# A minibinder against a pyridoxamine 5'-phosphate oxidase family protein

A histidine, able both to hydrogen-bond and to offer a flat ring for packing, stood among the strands and loops of the site on this Actinomycetota protein of the pyridoxamine 5'-phosphate oxidase family. All structures were predicted, and all binding outcomes were computed from them rather than measured.

Target sequence: MSIAVELSDLPDTLAPYPWGYLVTVGPDLRAHVLAVPTRFLGGTFLFEAGRSTRANAAARPEVTLVFPPIEPHGYSLLVDGSAVVHDAHIEVRPSTAVLHRPAITASE

Starting binder: SEAERRFEALMRDLSPEIPRLIARGEFRELARLIHMAADVMAGRGEPFLAEFERRVREVLAENGVTLEQLGVDFSEFQ

That histidine, target His89, met His35, Met36 and Asp39 on the binder's second helix, while the first helix lay against target Leu41 and Gly42. Below, residues belong to the binder unless assigned to the target. Each mutant was made from the best design so far, called the template.

## Glycine in place of Arg6, proline of Arg32, phenylalanine of Asp39

Predicted binding was judged worse than the template's, and no reliable pose emerged. Asp39 had hydrogen-bonded to the target backbone from Asp87 to His89, which a phenylalanine side chain cannot do. Proline may also have disturbed the second helix.

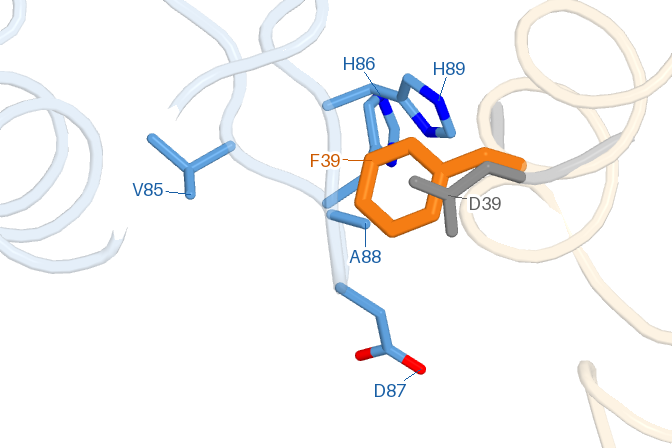
Phenylalanine (new, orange) in place of Asp39 (old, gray), overlaid on the template's pose, with target Val85 to His89 (blue). Throughout, dashed lines are the polar contacts of just the one model drawn; the text counts only contacts that most of the models share.

## Tyrosine in place of Arg6, phenylalanine of Leu10, serine of His35, asparagine of Asp39

With these mutations, affinity was expected to hold steady, so the template stayed. Ser35 lost touch with target His89, while Asn39 still rested against it but lacked aspartate's hydrogen bonds. Phe10 covered target Leu41, Gly42 and Leu46, perhaps compensating with nonpolar contact.

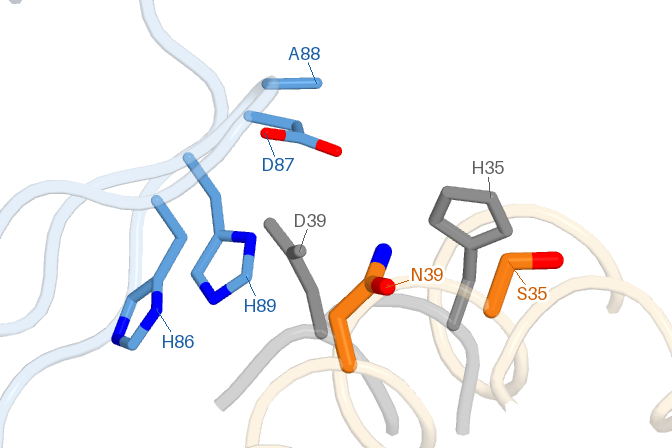
Asparagine in place of Asp39 and serine in place of His35, with target His86 to His89.

## Glutamate in place of Arg6, asparagine of Leu14, valine of Met36, tyrosine of Arg44

This mutant was a worse predicted binder than the template, with uncertain placement. Met36 had stretched across target Arg39, Leu46, Phe47, Glu48 and His89, probably beyond valine's reach. Tyrosine also could not keep Arg44's salt bridge to target Glu91.

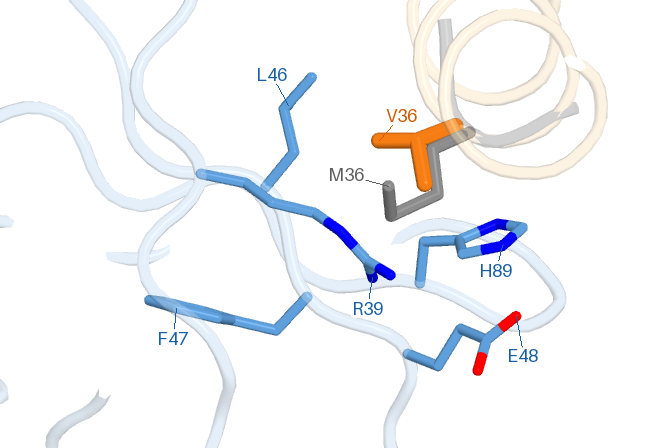
Valine in place of Met36, overlaid on the template's pose, with target Leu46, Phe47 and His89.

## Asparagine in place of Asp13, lysine of Leu14, alanine of Asp39, proline of Arg44

Computed binding came out worse, without a dependable pose. Asp13 had hydrogen-bonded to the target backbone at Gly42, and Asp39 to that around Ala88. Altering these anchors or putting proline in a helix could each have hurt.

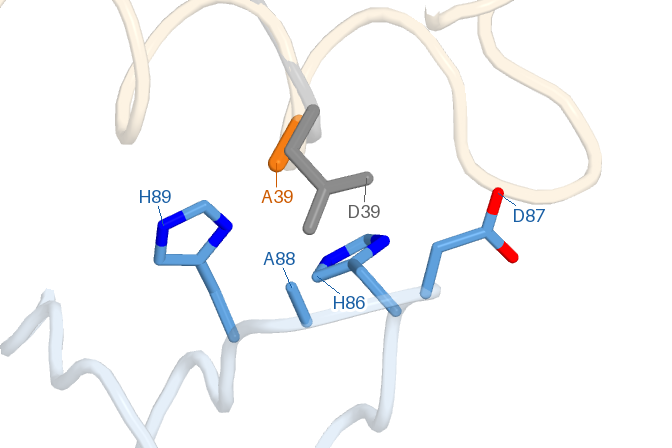
Alanine in place of Asp39, overlaid on the template's pose, with target His86 to His89.

## Lysine in place of Ala3, isoleucine of Leu10, glutamate of Asp39

Predicted affinity held steady, and the template was kept. The longer Glu39 retained a hydrogen bond to target His89 but lost those to the backbone, while Arg6 gained a salt bridge to target Glu91. Lys3 made no lasting contact, and Ile10 only grazed the target.

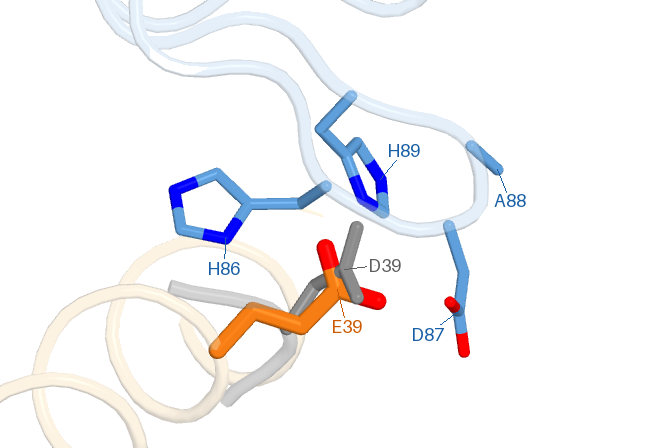
Glutamate in place of Asp39, with target His86 to His89.

## Tyrosine in place of Met36, threonine of Asp39, leucine of Val40, lysine of Arg44

The mutant was modelled as a worse binder and could not be placed reliably. Much of the second helix's contact face changed together. A rigid tyrosine may have fitted poorly where flexible methionine had lain across the target's strands.

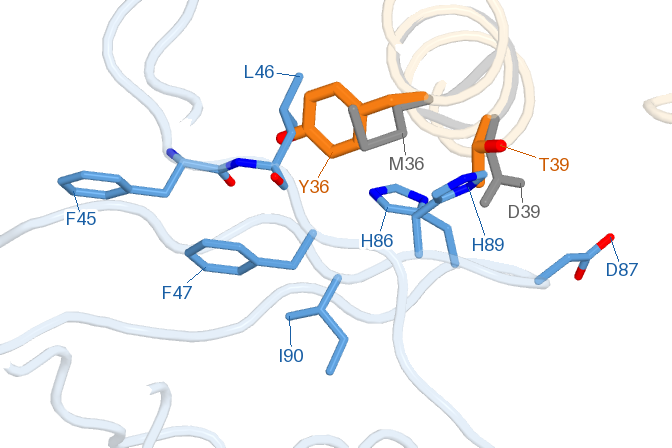
Tyrosine in place of Met36 and threonine in place of Asp39, overlaid on the template's pose, with target Leu46, His86 and His89.

## Glutamate in place of Asp39, methionine of Val40, leucine of Arg44, serine of Glu46

Predicted binding was judged better, and this mutant became the template. Val40 had touched target His86 and Glu91, whereas Met40 reached target Thr44, Leu46 and Glu91, plausibly burying more nonpolar surface. Leu44 and Ser46 made no steady contact, and Arg6 took over the salt bridge to target Glu91. No mutation's share was isolated.

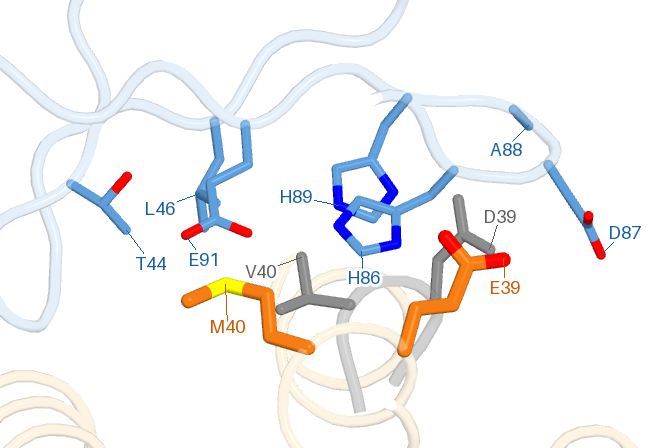
Glutamate in place of Asp39 and methionine in place of Val40, with target Thr44, Leu46, His89 and Glu91.

## Methionine in place of Arg6, phenylalanine of Leu14, arginine of Glu17

With these mutations, affinity was expected to fall sharply. The pose was uncertain, but uncharged methionine could not preserve the salt bridge to target Glu91. Leu14 and Glu17 had only brushed target Leu41, where larger residues may have caused crowding.

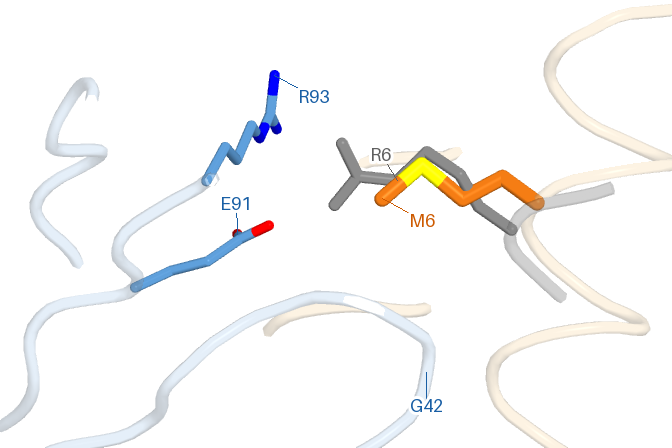
Methionine in place of Arg6, overlaid on the template's pose, with target Gly42, Glu91 and Arg93.

## Aspartate in place of Glu29, tyrosine of both Leu33 and Glu39

This was a far worse predicted binder, lacking a trustworthy pose. Shortening Glu29 may have strained its salt bridge to target Arg39. Bulky rings may also have fitted badly where Leu33 had met target Leu41 and Glu39 had met target His89.

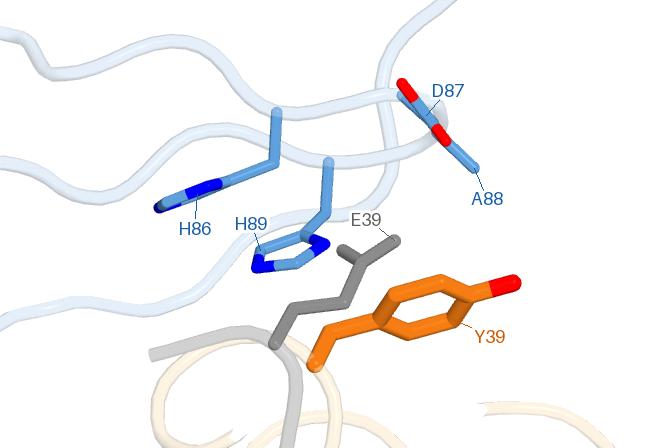
Tyrosine in place of Glu39, with target His86 to His89.

## Isoleucine in place of Met36, valine of Met40, serine of Gly43

Against the template, computed binding was worse. Ile36 kept target Leu46 and His89 but lost target Arg39, while Val40 and Ser43 merely skimmed the surface. The shorter, branched side chains apparently lacked methionine's reach.

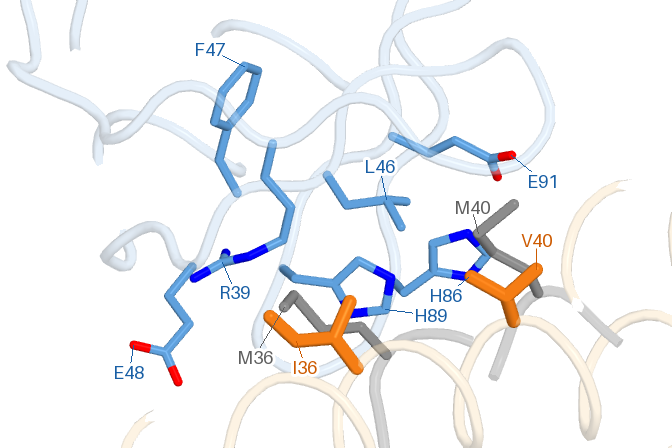
Isoleucine in place of Met36 and valine in place of Met40, with target Arg39, Leu46, His89 and Glu91.

## Isoleucine in place of Arg32, valine of Ala37, glutamate of Gly43

Predicted affinity rose, and all three mutations entered the template. Ile32 kept contact with target Glu48 while removing a positive charge beside target Arg39. Glu43 added a hydrogen bond to target His86, and Val37 lightly touched target Leu41 and Leu46. Both reduced repulsion and the new contacts may have helped.

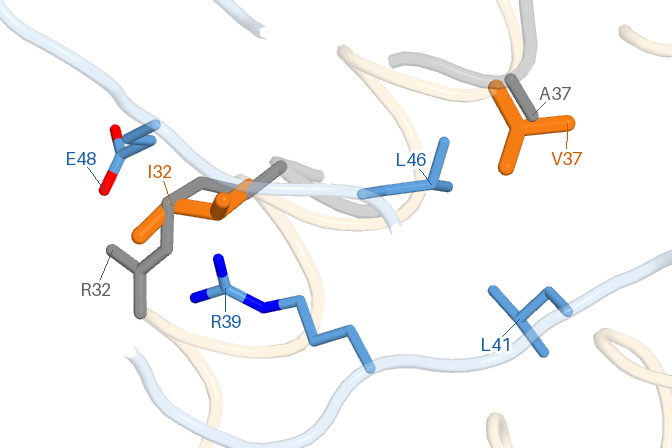
Isoleucine in place of Arg32 and valine in place of Ala37, with target Arg39, Leu41, Leu46 and Glu48.

## Serine in place of both Asp13 and Val37, glutamate of Leu33, aspartate of Glu43

The mutant was modelled as a far worse binder, with no settled placement. Polar residues at positions 33 and 37 probably suited the target's nonpolar Leu41 poorly. The shorter Ser13 and Asp43 may also have missed their predecessors' hydrogen bonds.

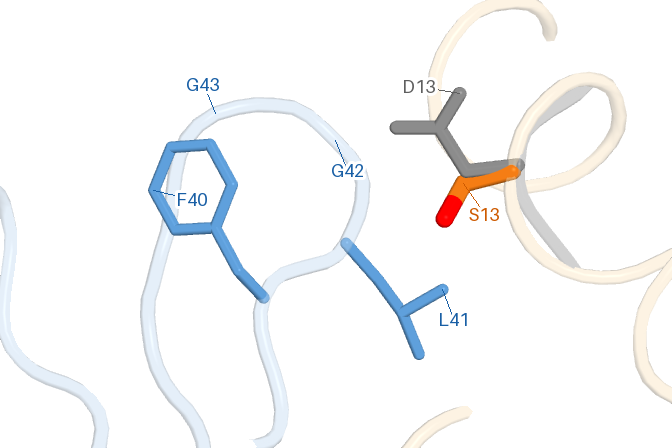
Serine in place of Asp13, overlaid on the template's pose, with target Phe40 to Gly43.

## Valine in place of both Ala9 and Leu10, lysine of Glu43

Predicted binding was judged far worse. Val10 lost leucine's contact with target Leu41, yet Val9 still met target Gly42, and Lys43 hydrogen-bonded to target His86 and the backbone of target Val85. The contacts did not explain so large a drop.

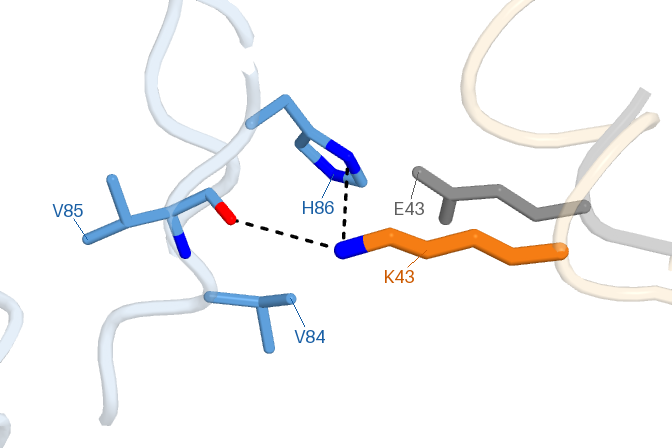
Lysine in place of Glu43, with target Val84, Val85 and His86.

## Glutamine in place of Met36, histidine of Met40, asparagine of Glu43

Affinity was expected to fall steeply with these mutations, and the pose was unresolved. Both methionines had covered target Leu46, which more polar side chains probably did less well. Glu43's hydrogen bond to target His86 was also at risk.

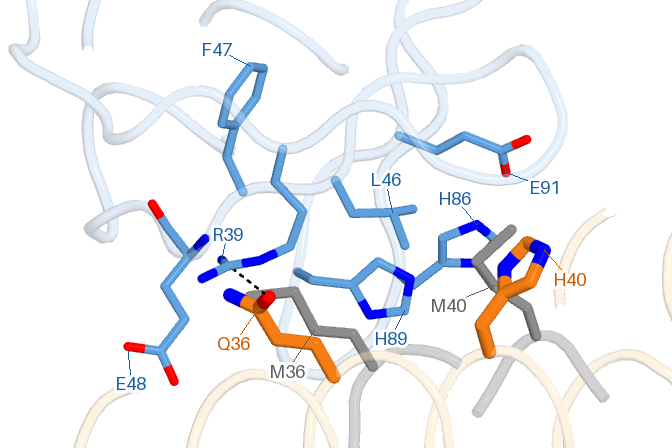
Glutamine in place of Met36 and histidine in place of Met40, with target Leu46, His86 and His89.

## Glutamine in place of Leu14, serine of Ile32, phenylalanine of Leu33, asparagine of Glu43

This mutant was a much worse predicted binder, with no credible placement. Serine may have been too small to cover target Glu48 as Ile32 had, and phenylalanine too large for Leu33's seat on target Leu41.

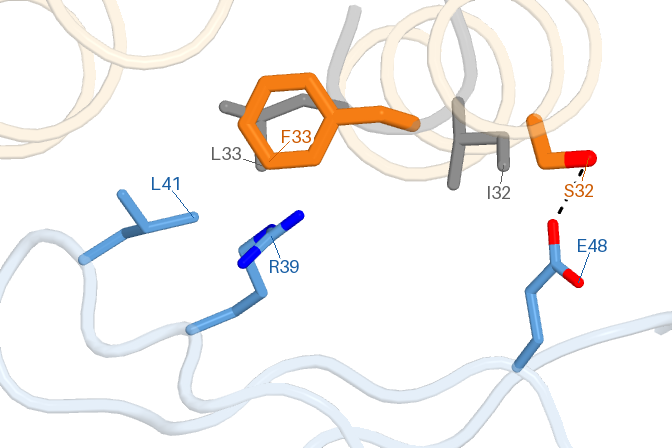
Phenylalanine in place of Leu33 and serine in place of Ile32, with target Arg39, Leu41 and Glu48.

## Lysine in place of Arg6, leucine of Ala9, valine of Leu14

Computed binding was judged worse than the template's. Lys6 preserved the salt bridge to target Glu91, Leu9 stayed on target Gly42, and Val14 still grazed target Leu41. Met36 traded target Glu48 for target Arg39, but the contacts offered no clear cause.

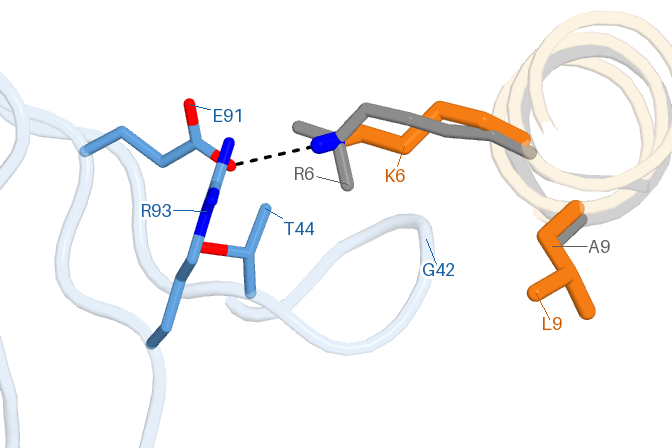
Lysine in place of Arg6 and leucine in place of Ala9, with target Gly42, Glu91 and Arg93.

## Serine in place of Leu10, arginine of Met36, isoleucine of Val37

With these mutations, predicted affinity fell greatly, and no reliable complex emerged. Serine removed the nonpolar bulk that had met target Leu41 and Gly42, while arginine probably brought an unwelcome charge over target Leu46.

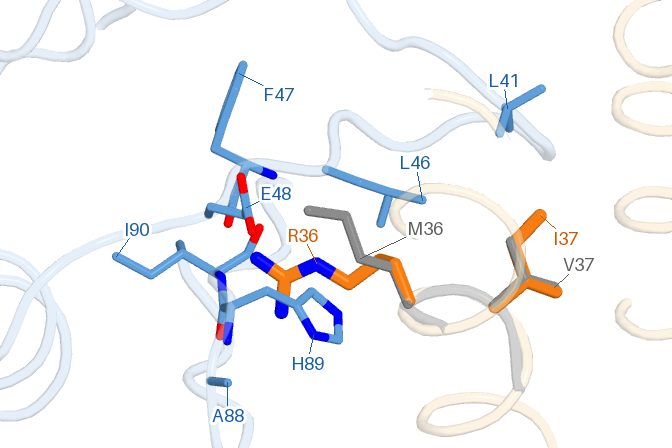
Arginine in place of Met36 and isoleucine in place of Val37, overlaid on the template's pose, with target Leu41, Leu46 and His89.

## Arginine in place of Pro16, lysine of His35, serine of Ala42

This mutant was a better predicted binder and became the template. None of these positions steadily touched the target before or after, so contacts did not explain the gain. Removing proline might have steadied the first helix.

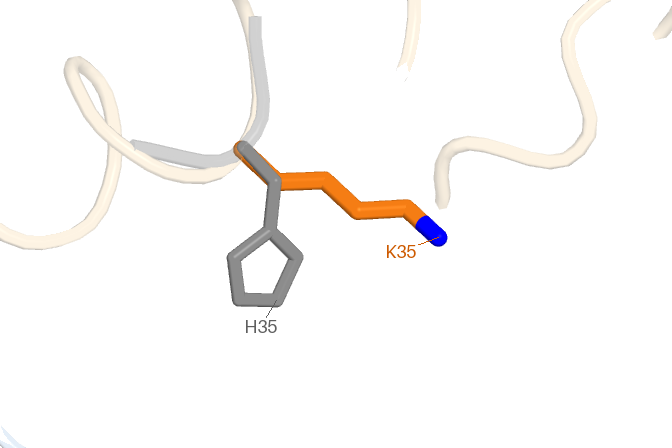
Lysine in place of His35, with no target residue near enough to draw.

## What the predictions favored

That last mutant was the overall best, with a confidently modelled interface and far better predicted binding than the start. It carried the new residues Arg16, Ile32, Lys35, Val37, Glu39, Met40, Ser42, Glu43, Leu44 and Ser46.

Final binder: SEAERRFEALMRDLSREIPRLIARGEFRELAILIKMVAEMMSELGSPFLAEFERRVREVLAENGVTLEQLGVDFSEFQ

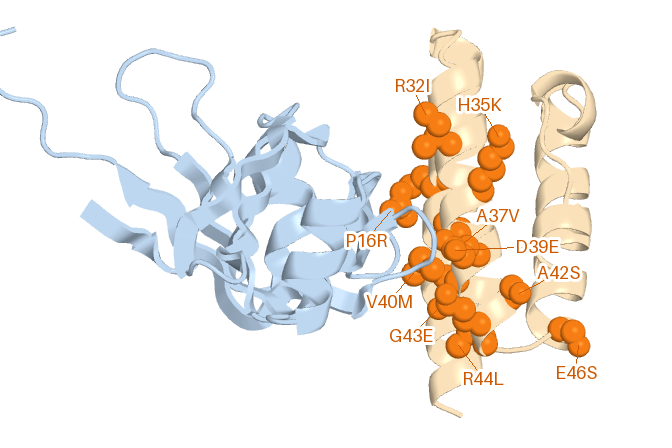
The final complex, with the target pale blue, the binder pale orange and side chains changed from the start as orange spheres.

The predictions favored a nonpolar center: long, flexible methionines at positions 36 and 40 over target Leu46 and His89, leucines at 10 and 33 against target Leu41, and uncharged Ile32 on target Glu48. Around it, they favored acidic hydrogen-bond partners, namely Asp13 for the backbone of target Gly42, Glu39 for target His89 and Glu43 for target His86. Salt bridges joined Arg6 to target Glu91 and Glu29 to target Arg39.

They disfavored mutants with shortened or polar replacements for the methionines, aromatic rings at 33, 36 or 39, or new prolines in the second helix. Because mutations always came in groups, each preference remained an inference.